# Fitting an antibody to a Sphingomonas DUF6894 protein

The starting design is an antibody Fv, a pair of heavy and light variable domains, set against the strands and a helix of a DUF6894 domain-containing protein from Sphingomonas.

Target sequence: MLRYFFYIRDGQTFVDLQGTELADIHAAKREAVQFAGHLLSDQPDTAWDGTKWVLRVTDANDLTLFSLTFFATDGAVNCH

Starting design: VH: EVQLVESGGGLIQPGGSLRLSCSASEFRISTNTMTWVRQAPGKGLEWVSIIYLGGSINYADSVKGRFSISRDDSRNTLYLQMNSLRAEDTAVYYCARLAYLIETEDVVIFDEIWGQGTMVTVSS VL: QSALTQPPSASGSPGQSVTISCTGTRSDFGDLEYVSWYQQHPGKAPKLIISEREYRASGVPARFSGSKSGNRASLTVSGLQTEDEADYYCSSYDSSSGLRVFGTGTKVTVL

Folding the sequences together gives this model.
Amino acid sequence: MLRYFFYIRDGQTFVDLQGTELADIHAAKREAVQFAGHLLSDQPDTAWDGTKWVLRVTDANDLTLFSLTFFATDGAVNCH
Amino acid sequence: EVQLVESGGGLIQPGGSLRLSCSASEFRISTNTMTWVRQAPGKGLEWVSIIYLGGSINYADSVKGRFSISRDDSRNTLYLQMNSLRAEDTAVYYCARLAYLIETEDVVIFDEIWGQGTMVTVSS
Amino acid sequence: QSALTQPPSASGSPGQSVTISCTGTRSDFGDLEYVSWYQQHPGKAPKLIISEREYRASGVPARFSGSKSGNRASLTVSGLQTEDEADYYCSSYDSSSGLRVFGTGTKVTVL
Repeated sequence: MLRYFFYIRDGQTFVDLQGTELADIHAAKREAVQFAGHLLSDQPDTAWDGTKWVLRVTDANDLTLFSLTFFATDGAVNCH
Repeated sequence: EVQLVESGGGLIQPGGSLRLSCSASEFRISTNTMTWVRQAPGKGLEWVSIIYLGGSINYADSVKGRFSISRDDSRNTLYLQMNSLRAEDTAVYYCARLAYLIETEDVVIFDEIWGQGTMVTVSS
Repeated sequence: QSALTQPPSASGSPGQSVTISCTGTRSDFGDLEYVSWYQQHPGKAPKLIISEREYRASGVPARFSGSKSGNRASLTVSGLQTEDEADYYCSSYDSSSGLRVFGTGTKVTVL
């Protein structure tokens, strides 16, 4: 079991004080995707406010192990 | 206000089952680390179970295989299903949301929040 | 056996200081990680007051302070006041089990 910390940057930074005990990095990646899914489900308008979201996952020593980046992009608009 | 309210405690015979509920107000349980802690009468605190930000779960060894933590995002409610209850499970059960920070130019603290607790008595 | 041991009681007069220790007592218990301190008044839920990760709960005065070295942590309550009379618990991760644990608890009496 290792402890992983989850940080979300979207103009301000959510700081995970608690961490999560998980078996390995594959479990941490699944946890990150699930957490991101809950956030997007709870705040569906947030993706469209122009802010890039970065979910950064670290070990206990603040070493970044991986990141997820979320953003939404409008398609090309043909204005008349 | 931000608060947690537990319910579902009561008197039960050994071997019985109870489900505790913890309703959250003014925050989402689906995106917070939530936990159950118990305290036997006149005794100290014991971590029972935790559900993390992405839904991963840990249990104390004393309850593994008998207790199950879950959350219902649509009802914004945390549950503790307690099966095969024993006399040593007699305690006040608290739910809690663990603390986190939001960093901007300043640090904003979102305090750890506890409910008032619900009493479970396991007795013949 | 509890992984974290605290003295059962501590006392002081108003205005004095009280220090509560929290010690990892198992031989395989390493340095304490993510130490937190909880205050519990009679009949009330516990309240997190200080955590190692730069955290002080809202409304907790600076006269509450924590320190940690190796397998031992301490909570010091200076300028003791009657409302500080409560039970105090430390909590830490036990890295060998992967679980969070509470200390045995300390009853603080204000004389």

Numbering runs sequentially along each chain, and antibody residues are marked heavy or light. Heavy CDR3 pairs its backbone with target Thr13 and Val15, heavy CDR2 meets target Glu31 and a cluster of phenylalanines, and heavy CDR1 reaches target His38 and Asp42 on the helix. The light chain covers target Arg3, Phe5 and Leu17.

Every structure and outcome here is a computed best guess, not a measurement. Each round makes one or two swaps in the parent, the best design so far.

## Round 1

What does light Tyr55Ile do in CDR2? It ranks level with the parent and is not kept. Tyrosine rests on target Leu17, which isoleucine only grazes. A new salt bridge between light Glu52 and target Arg3 may offset that loss.

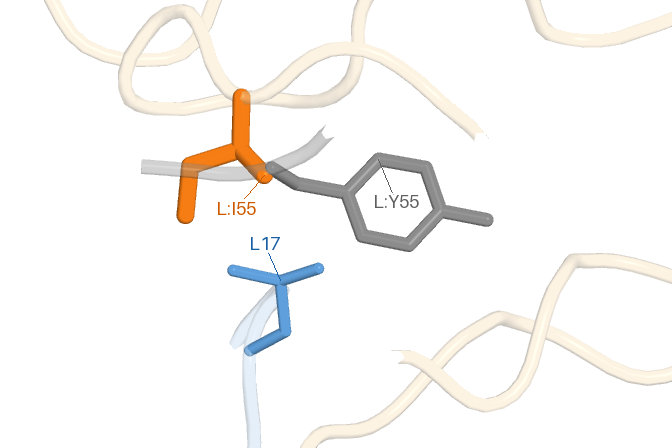
Light Tyr55Ile beside target Leu17, with the old side chain gray, the new one orange and the target blue. Here and below, any dashes link polar atoms that lie close in one sampled model; the discussion ignores those that don't recur across predictions.

## Round 2

How does heavy Tyr52Pro fare in CDR2? It is a far poorer predicted binder. Tyrosine lies against target Thr20, but with proline the complex cannot be placed reliably. Proline restricts the backbone and may distort the loop.

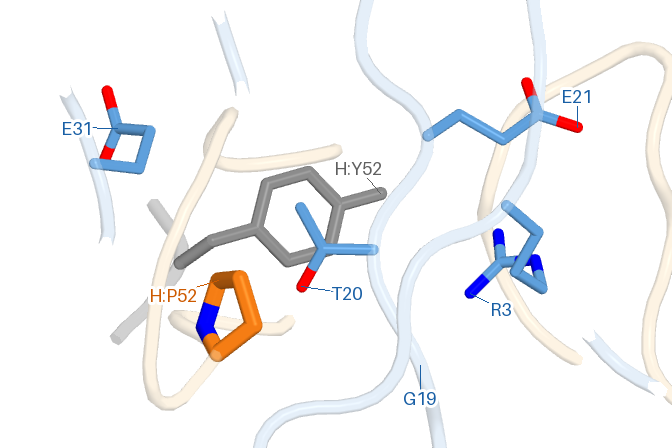
Heavy Tyr52Pro with target Thr20, Glu21 and Glu31.

## Round 3

What about heavy Ser56Gly/Glu103Val, in CDR2 and CDR3? The pair ranks far lower, with no trustworthy binding arrangement. It removes a hydroxyl that bonds to target Glu31 and replaces a side chain lying on target Val15. Either loss could matter.

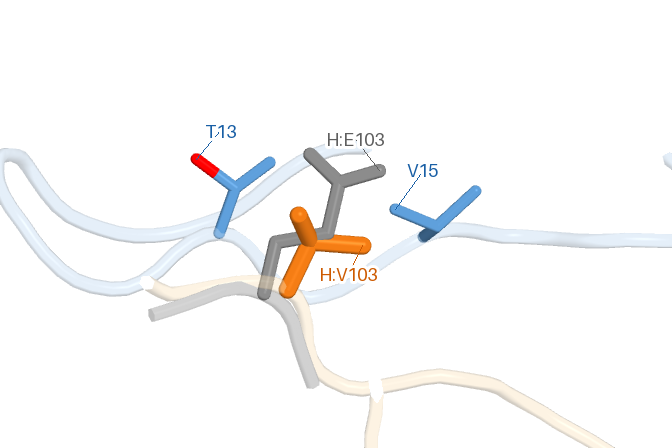
Heavy Glu103Val with target Thr13 and Val15.

## Round 4

What happens with two new charges, heavy Ser30Glu/light Tyr34Arg? The design is predicted to bind far worse, and its placement becomes uncertain. The serine bonds to target Asp42, while the tyrosine covers target Arg3 and Phe5. Each replacement would approach a like charge, so repulsion is plausible at both sites.

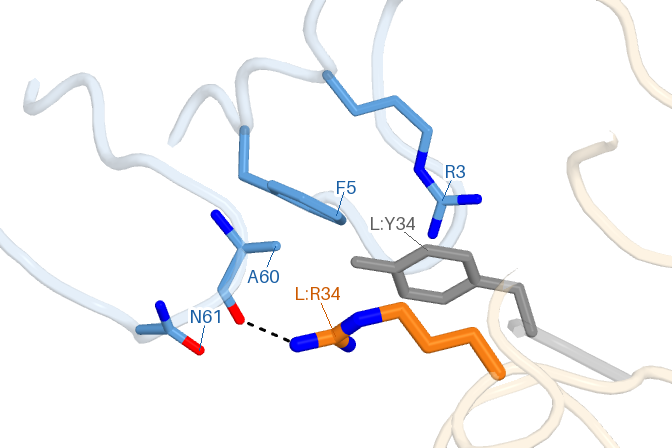
Light Tyr34Arg with target Arg3 and Phe5.

## Round 5

Where does heavy Ser56Asp rank on its own? Far lower than the parent, with no dependable model of the complex. Serine bonds to target Glu31 through both backbone and side chain. Aspartate probably turns that hydrogen-bond partnership into repulsion between two acids.

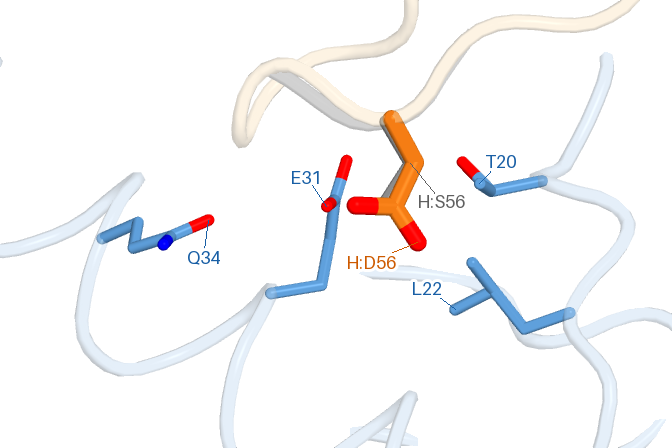
Heavy Ser56Asp with target Leu22, Glu31 and Gln34.

## Round 6

How does CDR3 respond to heavy Tyr100Lys? The variant underperforms in silico, despite a new hydrogen bond from light Tyr93 to target Glu21. Both old and new side chains touch target Phe14, but a ring likely suits that aromatic surface better than a flexible, charged chain.

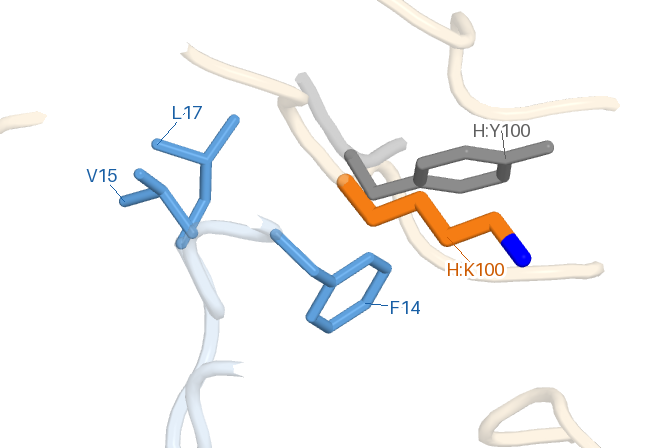
Heavy Tyr100Lys with target Phe14, Val15 and Leu17.

## Round 7

What comes of heavy Arg28Ser/light Tyr93Leu? This is a better predicted binder and becomes the parent. Serine replaces a salt bridge to target Asp42 with a hydrogen bond. Leucine, in light CDR3, keeps the contact with target Arg3 and adds target Glu21. The broader packing may help, though neither swap is tested alone.

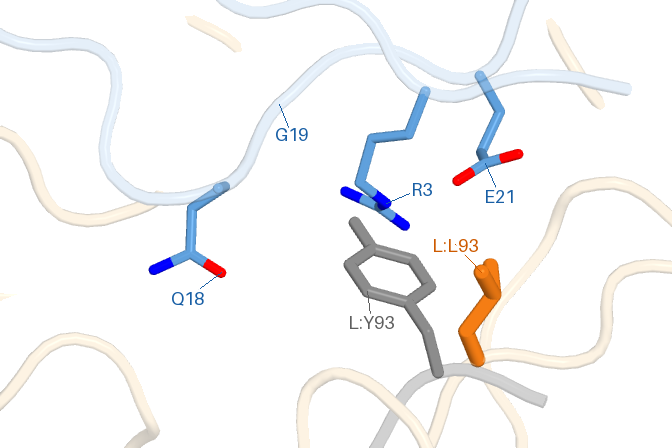
Light Tyr93Leu with target Arg3 and Glu21.

## Round 8

And two new rings, heavy Ser30Tyr/Leu98Phe? They rank lower. Tyrosine leans on target His38 but gives up serine's bond to target Asp42, while phenylalanine meets target Gln18 just as leucine does. Light Leu93 also slips off target Arg3, so the bulk seems to cost more than it adds.

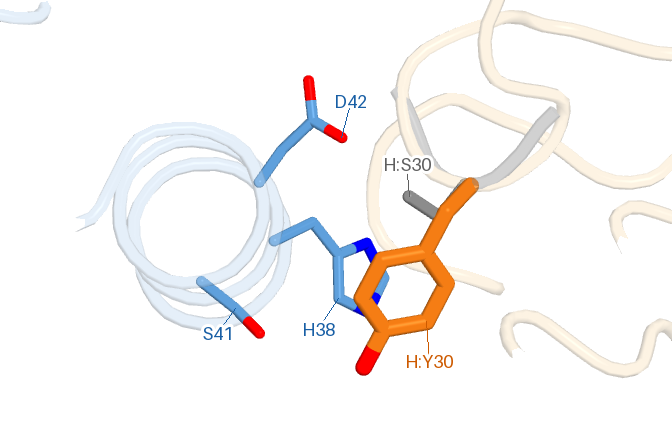
Heavy Ser30Tyr with target His38, Ser41 and Asp42.

## Round 9

What follows from heavy Tyr52His? It outperforms the parent in silico and is carried forward. The smaller ring still rests on target Thr20. Heavy Thr31 gains a hydrogen bond to target Asp42 while heavy Leu53 leaves target Phe6, suggesting that the loops settle a little differently.

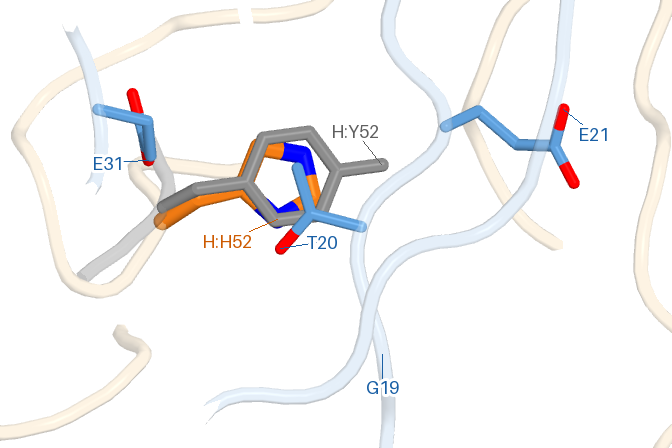
Heavy Tyr52His with target Thr20, Glu21 and Glu31.

## Round 10

How does heavy Tyr100Ser/Glu103Ile compare? It is predicted to bind worse. Serine still touches target Phe14 but has no ring to offer. Isoleucine preserves the backbone bond to target Thr13 yet loses target Val15. New contacts from heavy Leu53 to target Phe6 and Asp16 apparently do not compensate.

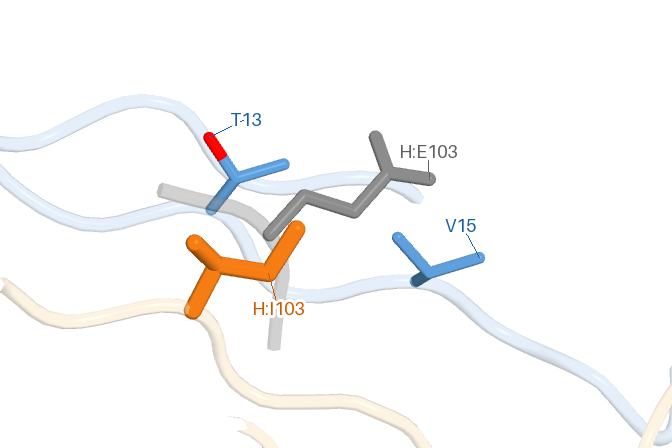
Heavy Glu103Ile with target Thr13 and Val15.

## Round 11

What does heavy Leu53Trp/Leu101Lys bring? A far poorer predicted binder. Tryptophan keeps target Phe14 and Phe35 and adds target Phe6, Val15 and Asp16, while lysine retains leucine's contacts with target Val15 and Leu17. However, heavy Thr31 loses target His38 and Asp42. The large ring may lever CDR1 off the helix, or lysine's charge may sit badly among nonpolar neighbors.

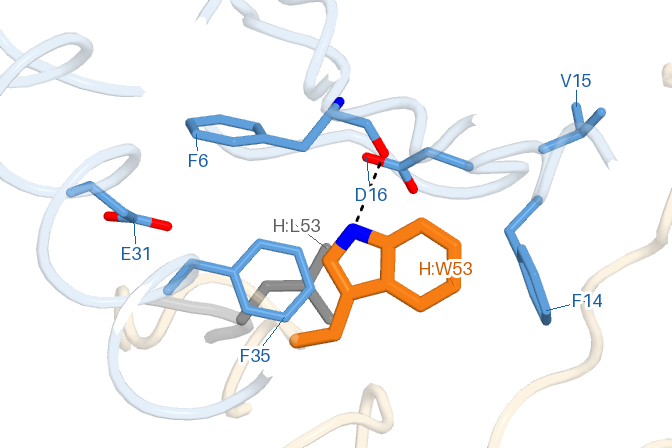
Heavy Leu53Trp with target Phe6, Phe14, Asp16 and Phe35.

## Round 12

What if a CDR3 side chain grows through heavy Ala99Met? The design ranks lower. Methionine keeps the backbone bond to target Gln18 and reaches target Leu17, but heavy Thr31 loses its bond to target Asp42. Extra bulk here may shift the fit elsewhere.

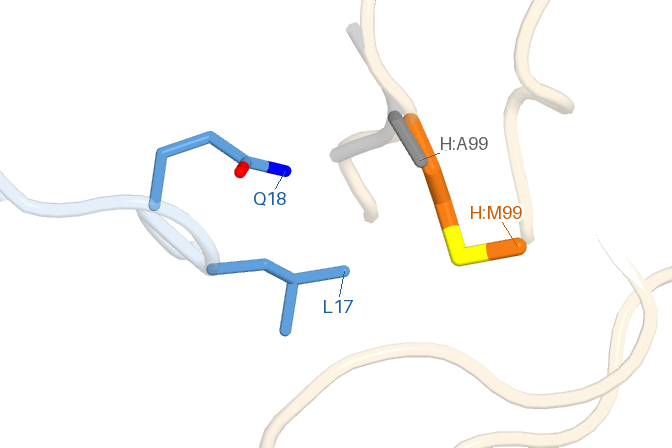
Heavy Ala99Met with target Leu17 and Gln18.

## Round 13

Where does heavy Thr31Arg/Gly55Phe land? It underperforms heavily in silico. Of threonine's partners, target His38, Leu39 and Asp42, arginine keeps only the leucine. Phenylalanine moves onto target His38, and heavy Ser28 and heavy Arg71 lose their hydrogen bonds to the helix. Crowding is a likely cause.

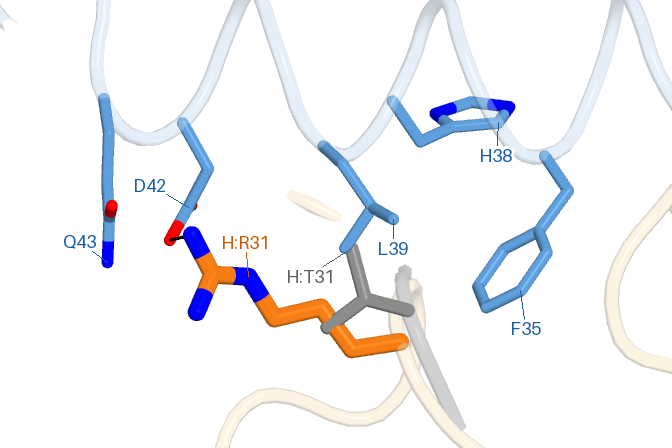
Heavy Thr31Arg with target His38, Leu39 and Asp42.

## Round 14

What does heavy Thr33Tyr do in CDR1? It is predicted to bind better and becomes the parent. Threonine has no lasting contact with the target. Tyrosine lays its ring against target Asp16, Gln18 and Gly19, and hydrogen-bonds to target Asp16, Thr20 and the Gly19 backbone. It appears to fill a vacant space lined with polar partners.

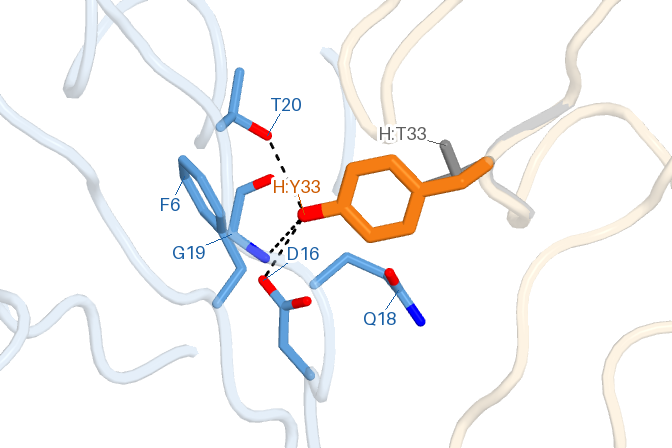
Heavy Thr33Tyr with target Asp16, Gln18, Gly19 and Thr20.

## Round 15

How do two histidines, heavy Ser28His/Tyr100His, fare? They rank about the same, so the parent stays. The first trades a hydrogen bond to target Asp42 for packing against it. The second keeps a ring on target Phe14, consistent with an aromatic preference there.

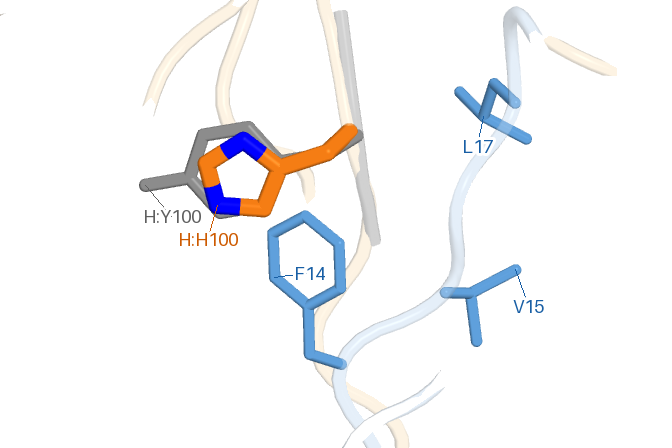
Heavy Tyr100His with target Phe14, Val15 and Leu17.

## Round 16

What about a shorter side chain, heavy Leu101Val? Predicted binding is essentially unchanged, and the swap is not kept. Valine preserves the backbone bond to target Val15 and the packing against target Val15 and Leu17, so either nonpolar residue seems adequate.

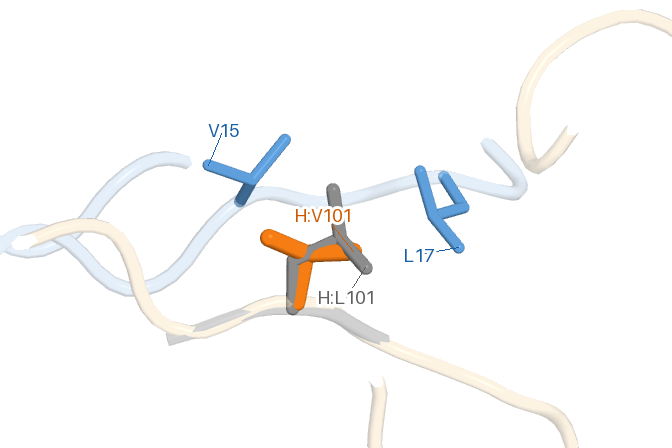
Heavy Leu101Val with target Val15 and Leu17.

## Round 17

How does heavy Ala99Ile/Glu103Thr turn out? It is a poorer predicted binder. Both positions keep their backbone bonds, isoleucine adds target Leu17, and light Glu52 gains a salt bridge to target Arg3. Threonine, however, loses target Val15. That loss or isoleucine's bulk could be responsible.

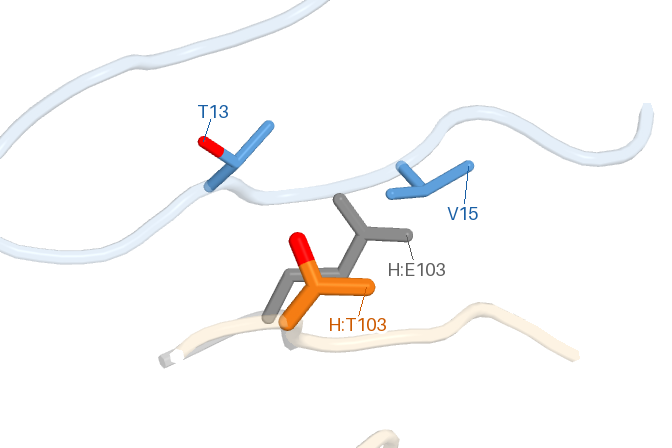
Heavy Glu103Thr with target Thr13 and Val15.

## Round 18

What results from heavy Tyr33Phe/Ser56Arg? The pair ranks far lower. Phenylalanine keeps the ring's packing but, lacking a hydroxyl, loses the bonds to target Asp16, Gly19 and Thr20. Arginine leaves target Glu31, despite their opposite charges, and lies on target Leu22. Lost hydrogen bonds at either site could explain the drop.

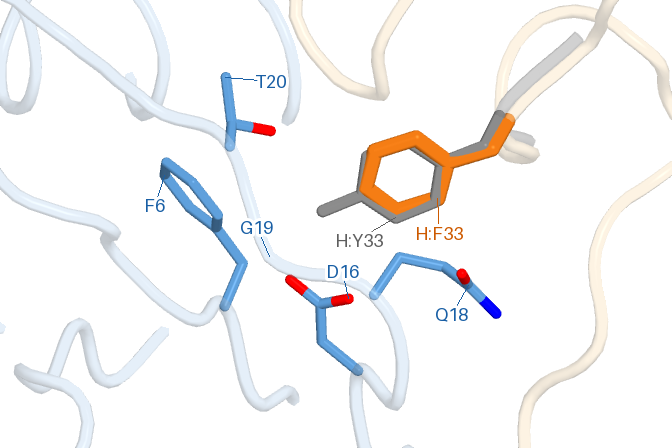
Heavy Tyr33Phe with target Asp16, Gln18, Gly19 and Thr20.

## The resulting design

The best design is the parent from round 14, carrying heavy Arg28Ser/Thr33Tyr/Tyr52His and light Tyr93Leu. It is predicted to bind far better than the start, with a confidently modelled interface.

Final design: VH: EVQLVESGGGLIQPGGSLRLSCSASEFSISTNYMTWVRQAPGKGLEWVSIIHLGGSINYADSVKGRFSISRDDSRNTLYLQMNSLRAEDTAVYYCARLAYLIETEDVVIFDEIWGQGTMVTVSS VL: QSALTQPPSASGSPGQSVTISCTGTRSDFGDLEYVSWYQQHPGKAPKLIISEREYRASGVPARFSGSKSGNRASLTVSGLQTEDEADYYCSSLDSSSGLRVFGTGTKVTVL

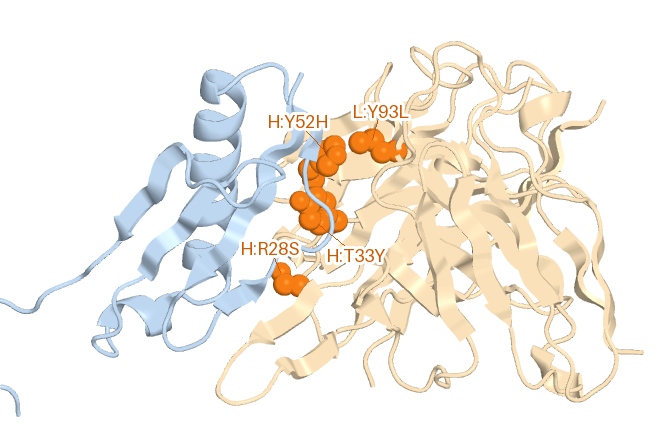
The final complex, with the target pale blue, the antibody pale orange and the changed side chains as orange spheres.

## What this target wants

Along the target strand, the predictions favor backbone pairing through heavy positions 101 and 103. The preferred side chains are leucine or valine at heavy 101, a ring at heavy 100 for target Phe14, and small alanine at heavy 99. Glutamate looks safest at heavy 103, although its replacements are only tested in pairs.

Around target Asp16 to Thr20, they favor tyrosine at heavy 33, offering both ring and hydroxyl, and histidine at heavy 52. Heavy Leu53 covers the target's phenylalanine cluster, while light Tyr34 and light Leu93 rest against target Arg3.

On the helix, they favor small hydroxyl-bearing residues: heavy Ser56 for target Glu31, and heavy Ser28, Ser30 and Thr31 around target His38 and Asp42. They argue against acids facing target Glu31 or Asp42, proline at heavy 52, and bulky residues where the fit is already close. Added size looks most promising where a side chain does not yet reach the target.